Student: The target is the small ribosomal subunit protein uS15 from Mycoplasmopsis agalactiae: MITKEQKAQIVAKYGANKKDTGNIFVQIAILTAEIEDLKPHFLANPKDNHSRRGFIAKITKRRILLQHLKKENFELYNKVLAELNLRK

The starting design is an antibody Fv, numbered sequentially along each chain: VH: QVQLQQSGPRLVRPSQTLSLTCAISGDSISRTGAYWSWIRQSPSRGLEWLGRTFSLSSWFNDYAVSVKSRITVNPDTSRNQFTLQLNSVTPEDTALYYCARETPGGRPFFRAIDYWGQGTLVTVSS VL: QSALTQPASVSGSPGQSITISCTGTSSDSRLRNYVSWYQQHPDKAPKVLLYEASKRPSGVSSRFSGSKSGNTASLTISGLQAEDQADYHCSSSTSWVPYVFGGGTKLTVL

How does it sit on the target?

Tutor: It covers a mostly helical surface. Heavy-chain Y35 hydrogen-bonds to and rests against target K13 and E83, while heavy-chain R111 forms a salt bridge with that same glutamate. Heavy-chain F109 nestles among target Y14, A29, T32, A33 and L84, and light-chain W96 lies against target Q9 and I10. The structures are predicted, and every binding outcome is computed from them rather than measured.

Student: What happens in the first trial, heavy-chain F60->H in CDR-H2?

Tutor: It is predicted to boost binding. Both phenylalanine and the smaller, more polar histidine only graze target K13. Elsewhere, light-chain W96 gains a hydrogen bond to target Q9, and some heavy-chain packing on target Y14 and F25 is lost. These contacts don't clearly explain the gain. The variant becomes the working design.

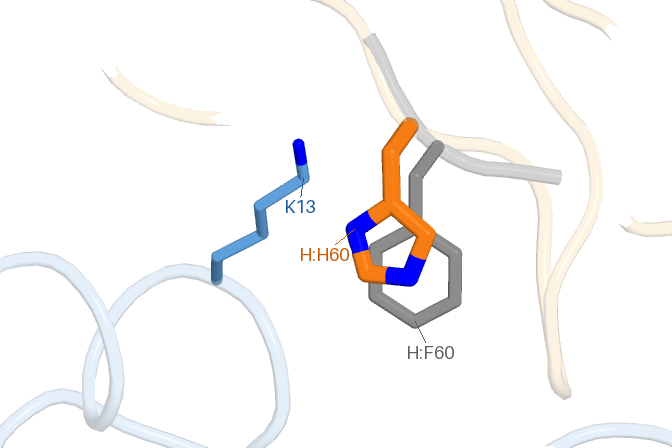
Heavy-chain F60->H is shown near target K13, with the old side chain gray, the new one orange and the target blue. Here and below, any dashes link polar atoms that lie close in one sampled model; the text follows the consensus of the predictions, so the two can differ.

Student: How about heavy-chain Y35->L in CDR-H1?

Tutor: This variant is expected to be a far weaker binder. Tyrosine engages target K13 and E83 through both packing and hydrogen bonds, whereas leucine is shorter and has no hydroxyl. Losing those bonds is a plausible cause, but the variant cannot be placed reliably on the target, so its contacts are unknown. Tyrosine stays.

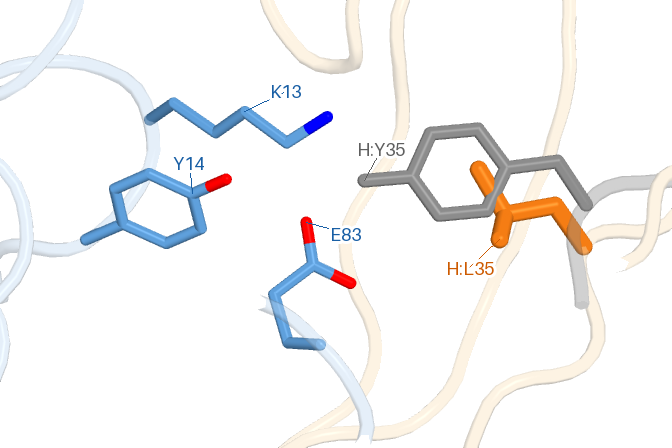
Heavy-chain Y35->L is shown with target K13, Y14 and E83.

Student: What does heavy-chain R111->H do in CDR-H3?

Tutor: It is predicted to diminish binding. Arginine's salt bridge with target E83 gives way to a glancing contact. Histidine is shorter and mostly uncharged, so it probably cannot pair with the glutamate as well, and new contacts elsewhere don't appear to compensate. The working design keeps arginine.

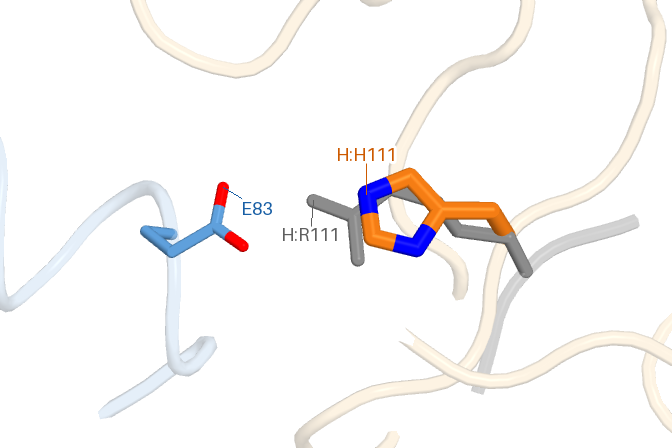
Heavy-chain R111->H is shown beside target E83.

Student: Back in CDR-H1, how does heavy-chain Y35->R fare?

Tutor: That replacement is predicted to be damaging, and it is dropped. Arginine makes a salt bridge with target E83, but gives up tyrosine's hydrogen bond to target K13 and its packing on both residues. A charge pair with one partner seems to be worth less than a snug fit against both.

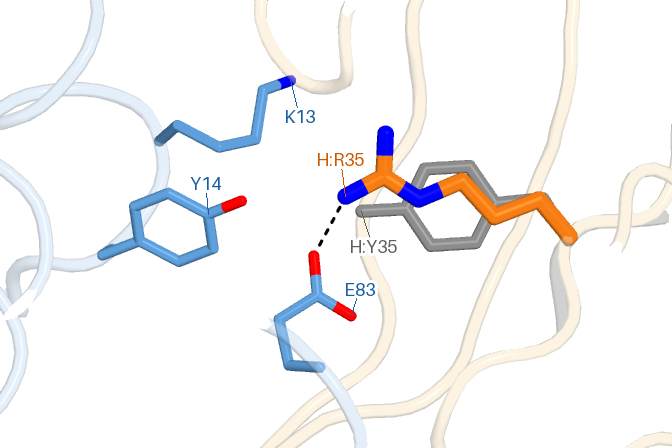
Heavy-chain Y35->R appears with target K13, Y14 and E83.

Student: And heavy-chain Y35->K?

Tutor: It too is predicted to diminish binding. Lysine pairs with target E83, again at the cost of the ring's packing and the bond to target K13. Taken with leucine and arginine, this suggests that neither hydrophobicity nor positive charge substitutes for an aromatic ring with a polar tip. Tyrosine remains.

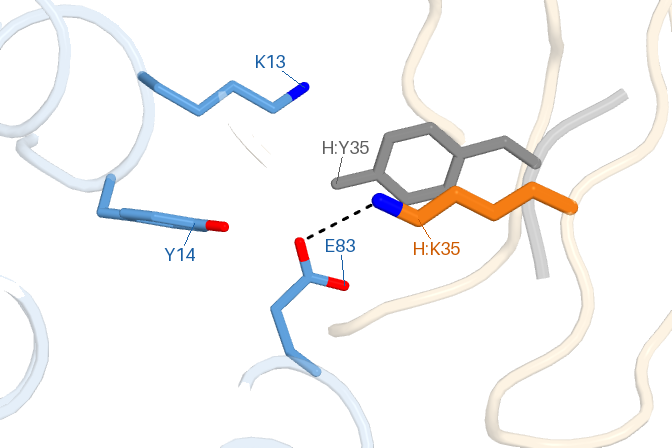
Heavy-chain Y35->K is drawn alongside target K13, Y14 and E83.

Student: What comes of heavy-chain R107->Y in CDR-H3?

Tutor: The result is expected to be a weaker binder. In the working design, this arginine forms a salt bridge with target E36. Tyrosine loses it, and the position instead makes a backbone hydrogen bond to target N85. The acidic partner probably favors a positive side chain, and arginine is retained.

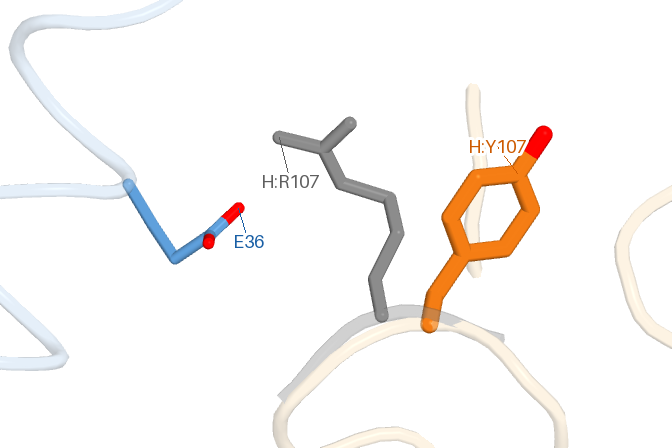
Heavy-chain R107->Y is shown near target E36.

Student: How does the trial of heavy-chain L56->I in CDR-H2 turn out?

Tutor: It is predicted to be advantageous. Leucine sits against target Y14 and E83, and isoleucine keeps both while also reaching target K13 and F25. The two are the same size, but isoleucine branches closer to the backbone, which may fit this partly aromatic patch better. Although light-chain W96 loses its hydrogen bond to target Q9, isoleucine joins the working design.

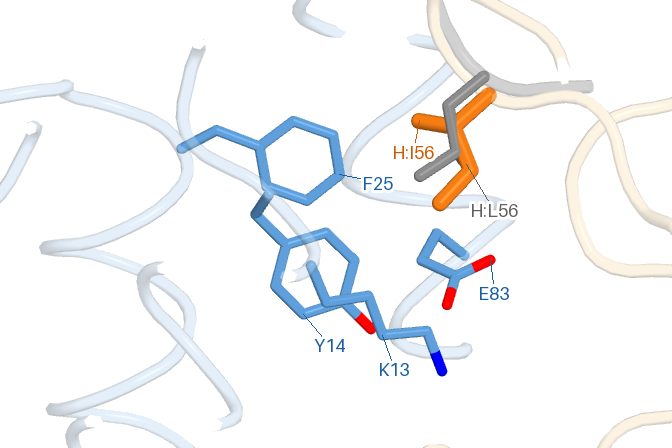
Heavy-chain L56->I is shown among target K13, Y14, F25 and E83.

Student: What about heavy-chain G105->L in CDR-H3?

Tutor: This is expected to be a stronger binder, and leucine is carried forward. Glycine's backbone hydrogen bond to target N85 disappears, and leucine only brushes that residue. Heavy-chain T32 also loses contact with target E83, so the contacts don't account for the improvement. Replacing a flexible glycine might steady the loop, but that is conjecture.

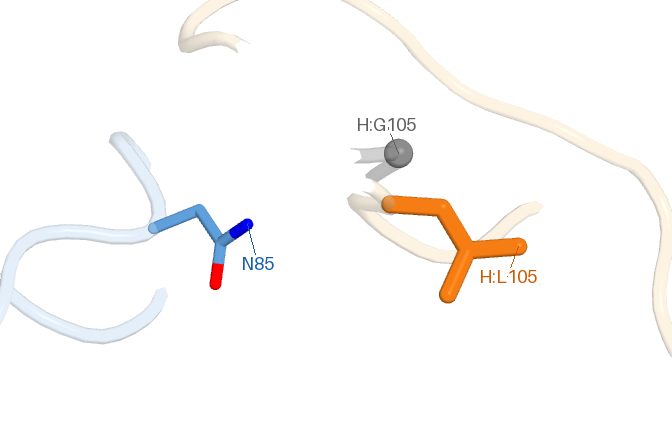
Heavy-chain G105->L appears beside target N85.

Student: And heavy-chain L105->I at that same position?

Tutor: It is predicted to be tolerated, with binding about unchanged. Either side chain just skims target N85, so branching may matter little here. Heavy-chain H60 gains a hydrogen bond to the backbone of target K13, to no evident benefit. The working design keeps leucine.

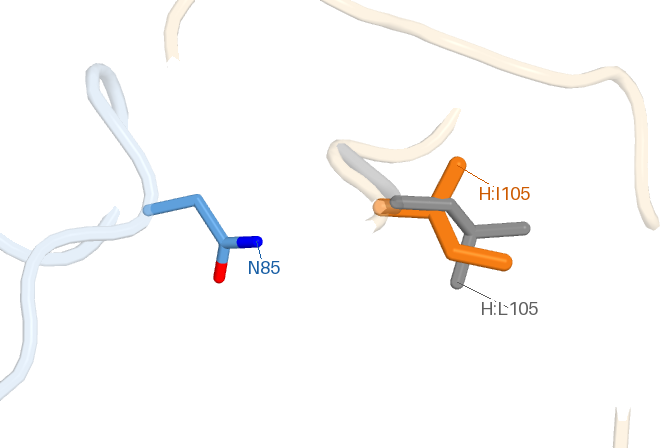
Heavy-chain L105->I is drawn with target N85.

Student: Next door in the loop, what does heavy-chain P104->R do?

Tutor: The replacement is predicted to be damaging. Proline rests against target N85. Arginine touches both target A82 and N85, and hydrogen-bonds to N85 and the backbone of A82. The richer contacts don't explain the loss. Perhaps proline's rigid ring holds the loop in a useful shape, and it stays.

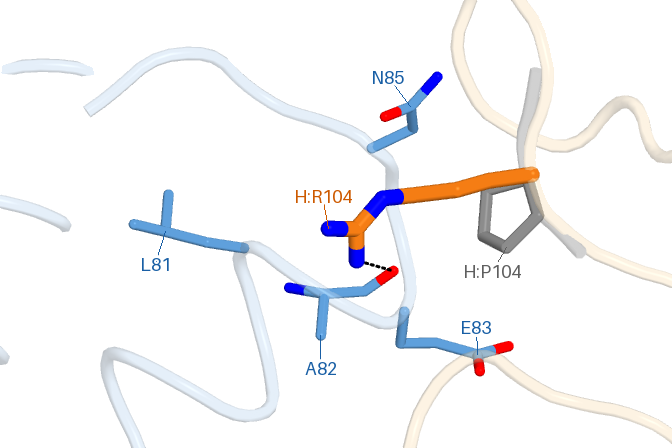
Heavy-chain P104->R is shown with target L81, A82, E83 and N85.

Student: How does heavy-chain T32->F in CDR-H1 compare?

Tutor: Predicted binding is about the same. Threonine lies against target K79, and the larger phenylalanine also reaches target F25 and E83. However, heavy-chain I56 loses its packing on those same two residues, so the ring may simply take over a neighbor's job. Threonine is kept.

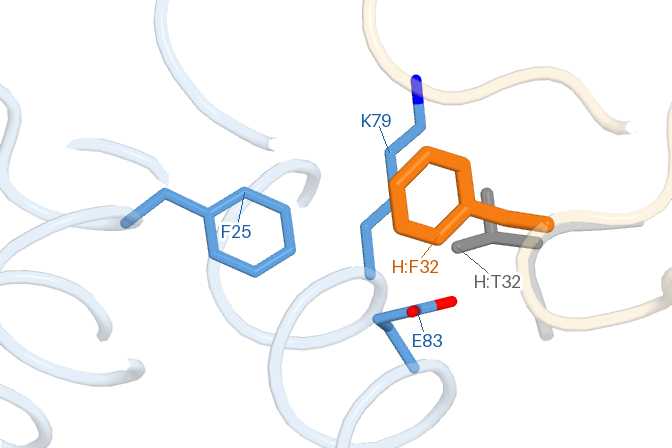
Heavy-chain T32->F appears among target F25, K79 and E83.

Student: What happens with heavy-chain G33->I, also in CDR-H1?

Tutor: It is predicted to diminish binding. Glycine hardly meets target A82 and E83, while isoleucine presses against both and against target K79. Elsewhere, light-chain S95 gains contacts with target K13, and heavy-chain R107 loses a hydrogen bond to the backbone of target E36. The added bulk may shift the fit or strain the loop, though the contacts leave the cause open. Glycine remains.

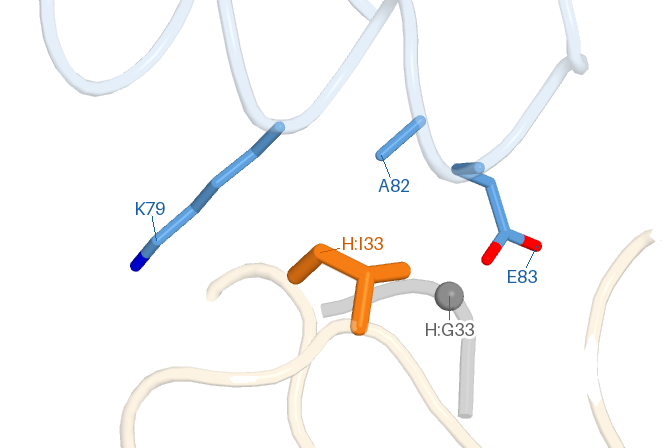
Heavy-chain G33->I is drawn near target K79, A82 and E83.

Student: What about heavy-chain T32->Y?

Tutor: This trial is predicted to be neutral. Tyrosine keeps the contact with target K79, adds packing on target N78 and hydrogen-bonds to target E75. Meanwhile, heavy-chain I56 trades its packing on target E83 for a backbone hydrogen bond to target K79. The position seems to accept either aromatic ring without profiting, so the working design retains threonine.

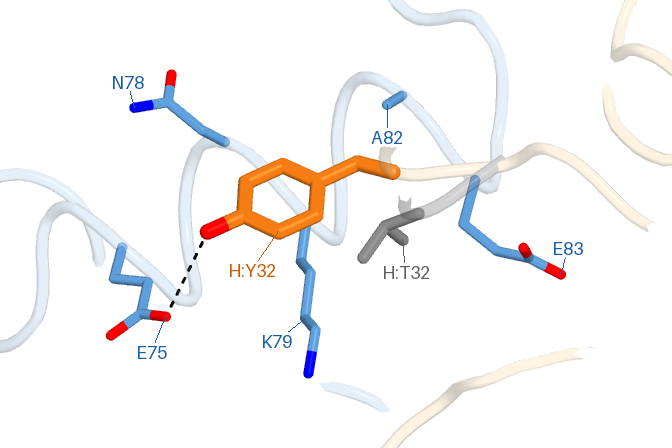
Heavy-chain T32->Y is shown with target E75, N78, K79, A82 and E83.

Student: How does heavy-chain R111->G in CDR-H3 fare?

Tutor: It is predicted to be severely damaging. Glycine removes the side chain that pairs with target E83, and no dependable binding arrangement emerges. Together with the histidine trial, this suggests that a long, positive side chain is an anchor here, though glycine may also loosen the loop. Arginine stays.

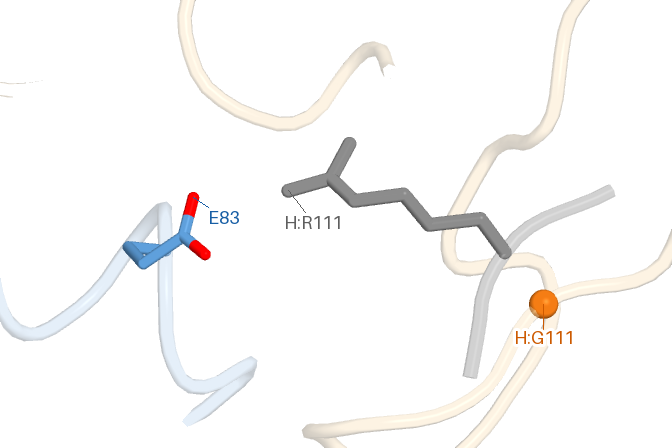
Heavy-chain R111->G appears beside target E83.

Student: What does light-chain S95->R do in CDR-L3?

Tutor: It is predicted to boost binding. In the working design, serine has no consistent contact with the target, whereas arginine reaches target D37 and forms a salt bridge. Heavy-chain H60 and R111 also gain hydrogen bonds to the backbones of target K13 and E83, respectively, although heavy-chain R111 now sits near the like charge of target K13. The new charge pair is probably the main benefit, and the replacement is carried forward.

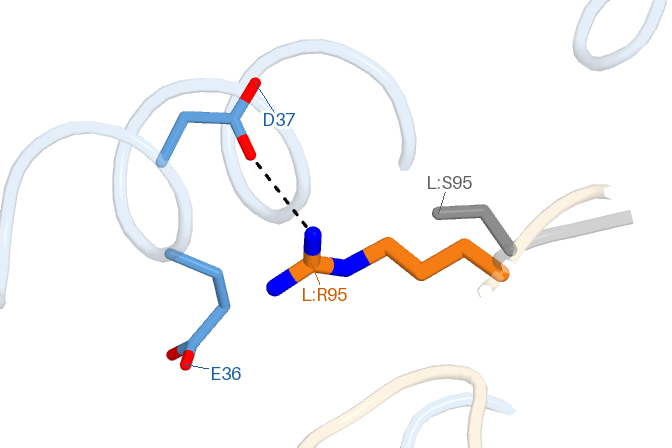
Light-chain S95->R is shown near target E36 and D37.

Student: Which design comes out best overall?

Tutor: The one combining heavy-chain F60->H, L56->I and G105->L with light-chain S95->R. It is expected to be a far stronger binder than the starting design, and its interface is predicted with confidence.

Its sequence is: VH: QVQLQQSGPRLVRPSQTLSLTCAISGDSISRTGAYWSWIRQSPSRGLEWLGRTFSISSWHNDYAVSVKSRITVNPDTSRNQFTLQLNSVTPEDTALYYCARETPLGRPFFRAIDYWGQGTLVTVSS VL: QSALTQPASVSGSPGQSITISCTGTSSDSRLRNYVSWYQQHPDKAPKVLLYEASKRPSGVSSRFSGSKSGNTASLTISGLQAEDQADYHCSSSTRWVPYVFGGGTKLTVL

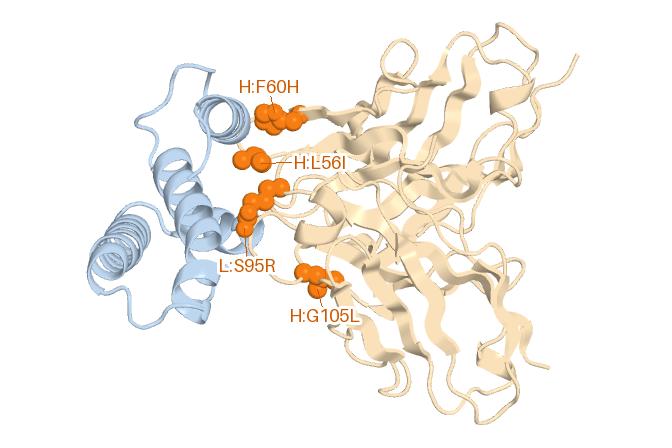
The whole final complex is shown with the target pale blue, the binder pale orange and the side chains that differ from the start as orange spheres.

Student: So what does this target want from a binder?

Tutor: The predictions favor a firm hold on target K13 and E83, with tyrosine at heavy-chain 35 engaging both and arginine at heavy-chain 111 pairing with the glutamate. They also favor arginines at heavy-chain 107 and light-chain 95, near the acidic target E36 and D37. For packing, isoleucine at heavy-chain 56 suits target Y14 and F25. Heavy-chain F109 and light-chain W96 supply aromatic contacts, though no trial tests them.

Histidine is preferred to phenylalanine at heavy-chain 60, and leucine or isoleucine to glycine at heavy-chain 105, for less certain reasons. Aromatic rings at heavy-chain 32 bring no net gain. The predictions argue against giving up the central tyrosine or the charge pairs, and against trading heavy-chain G33 or P104 for larger side chains, even when those touch more of the target.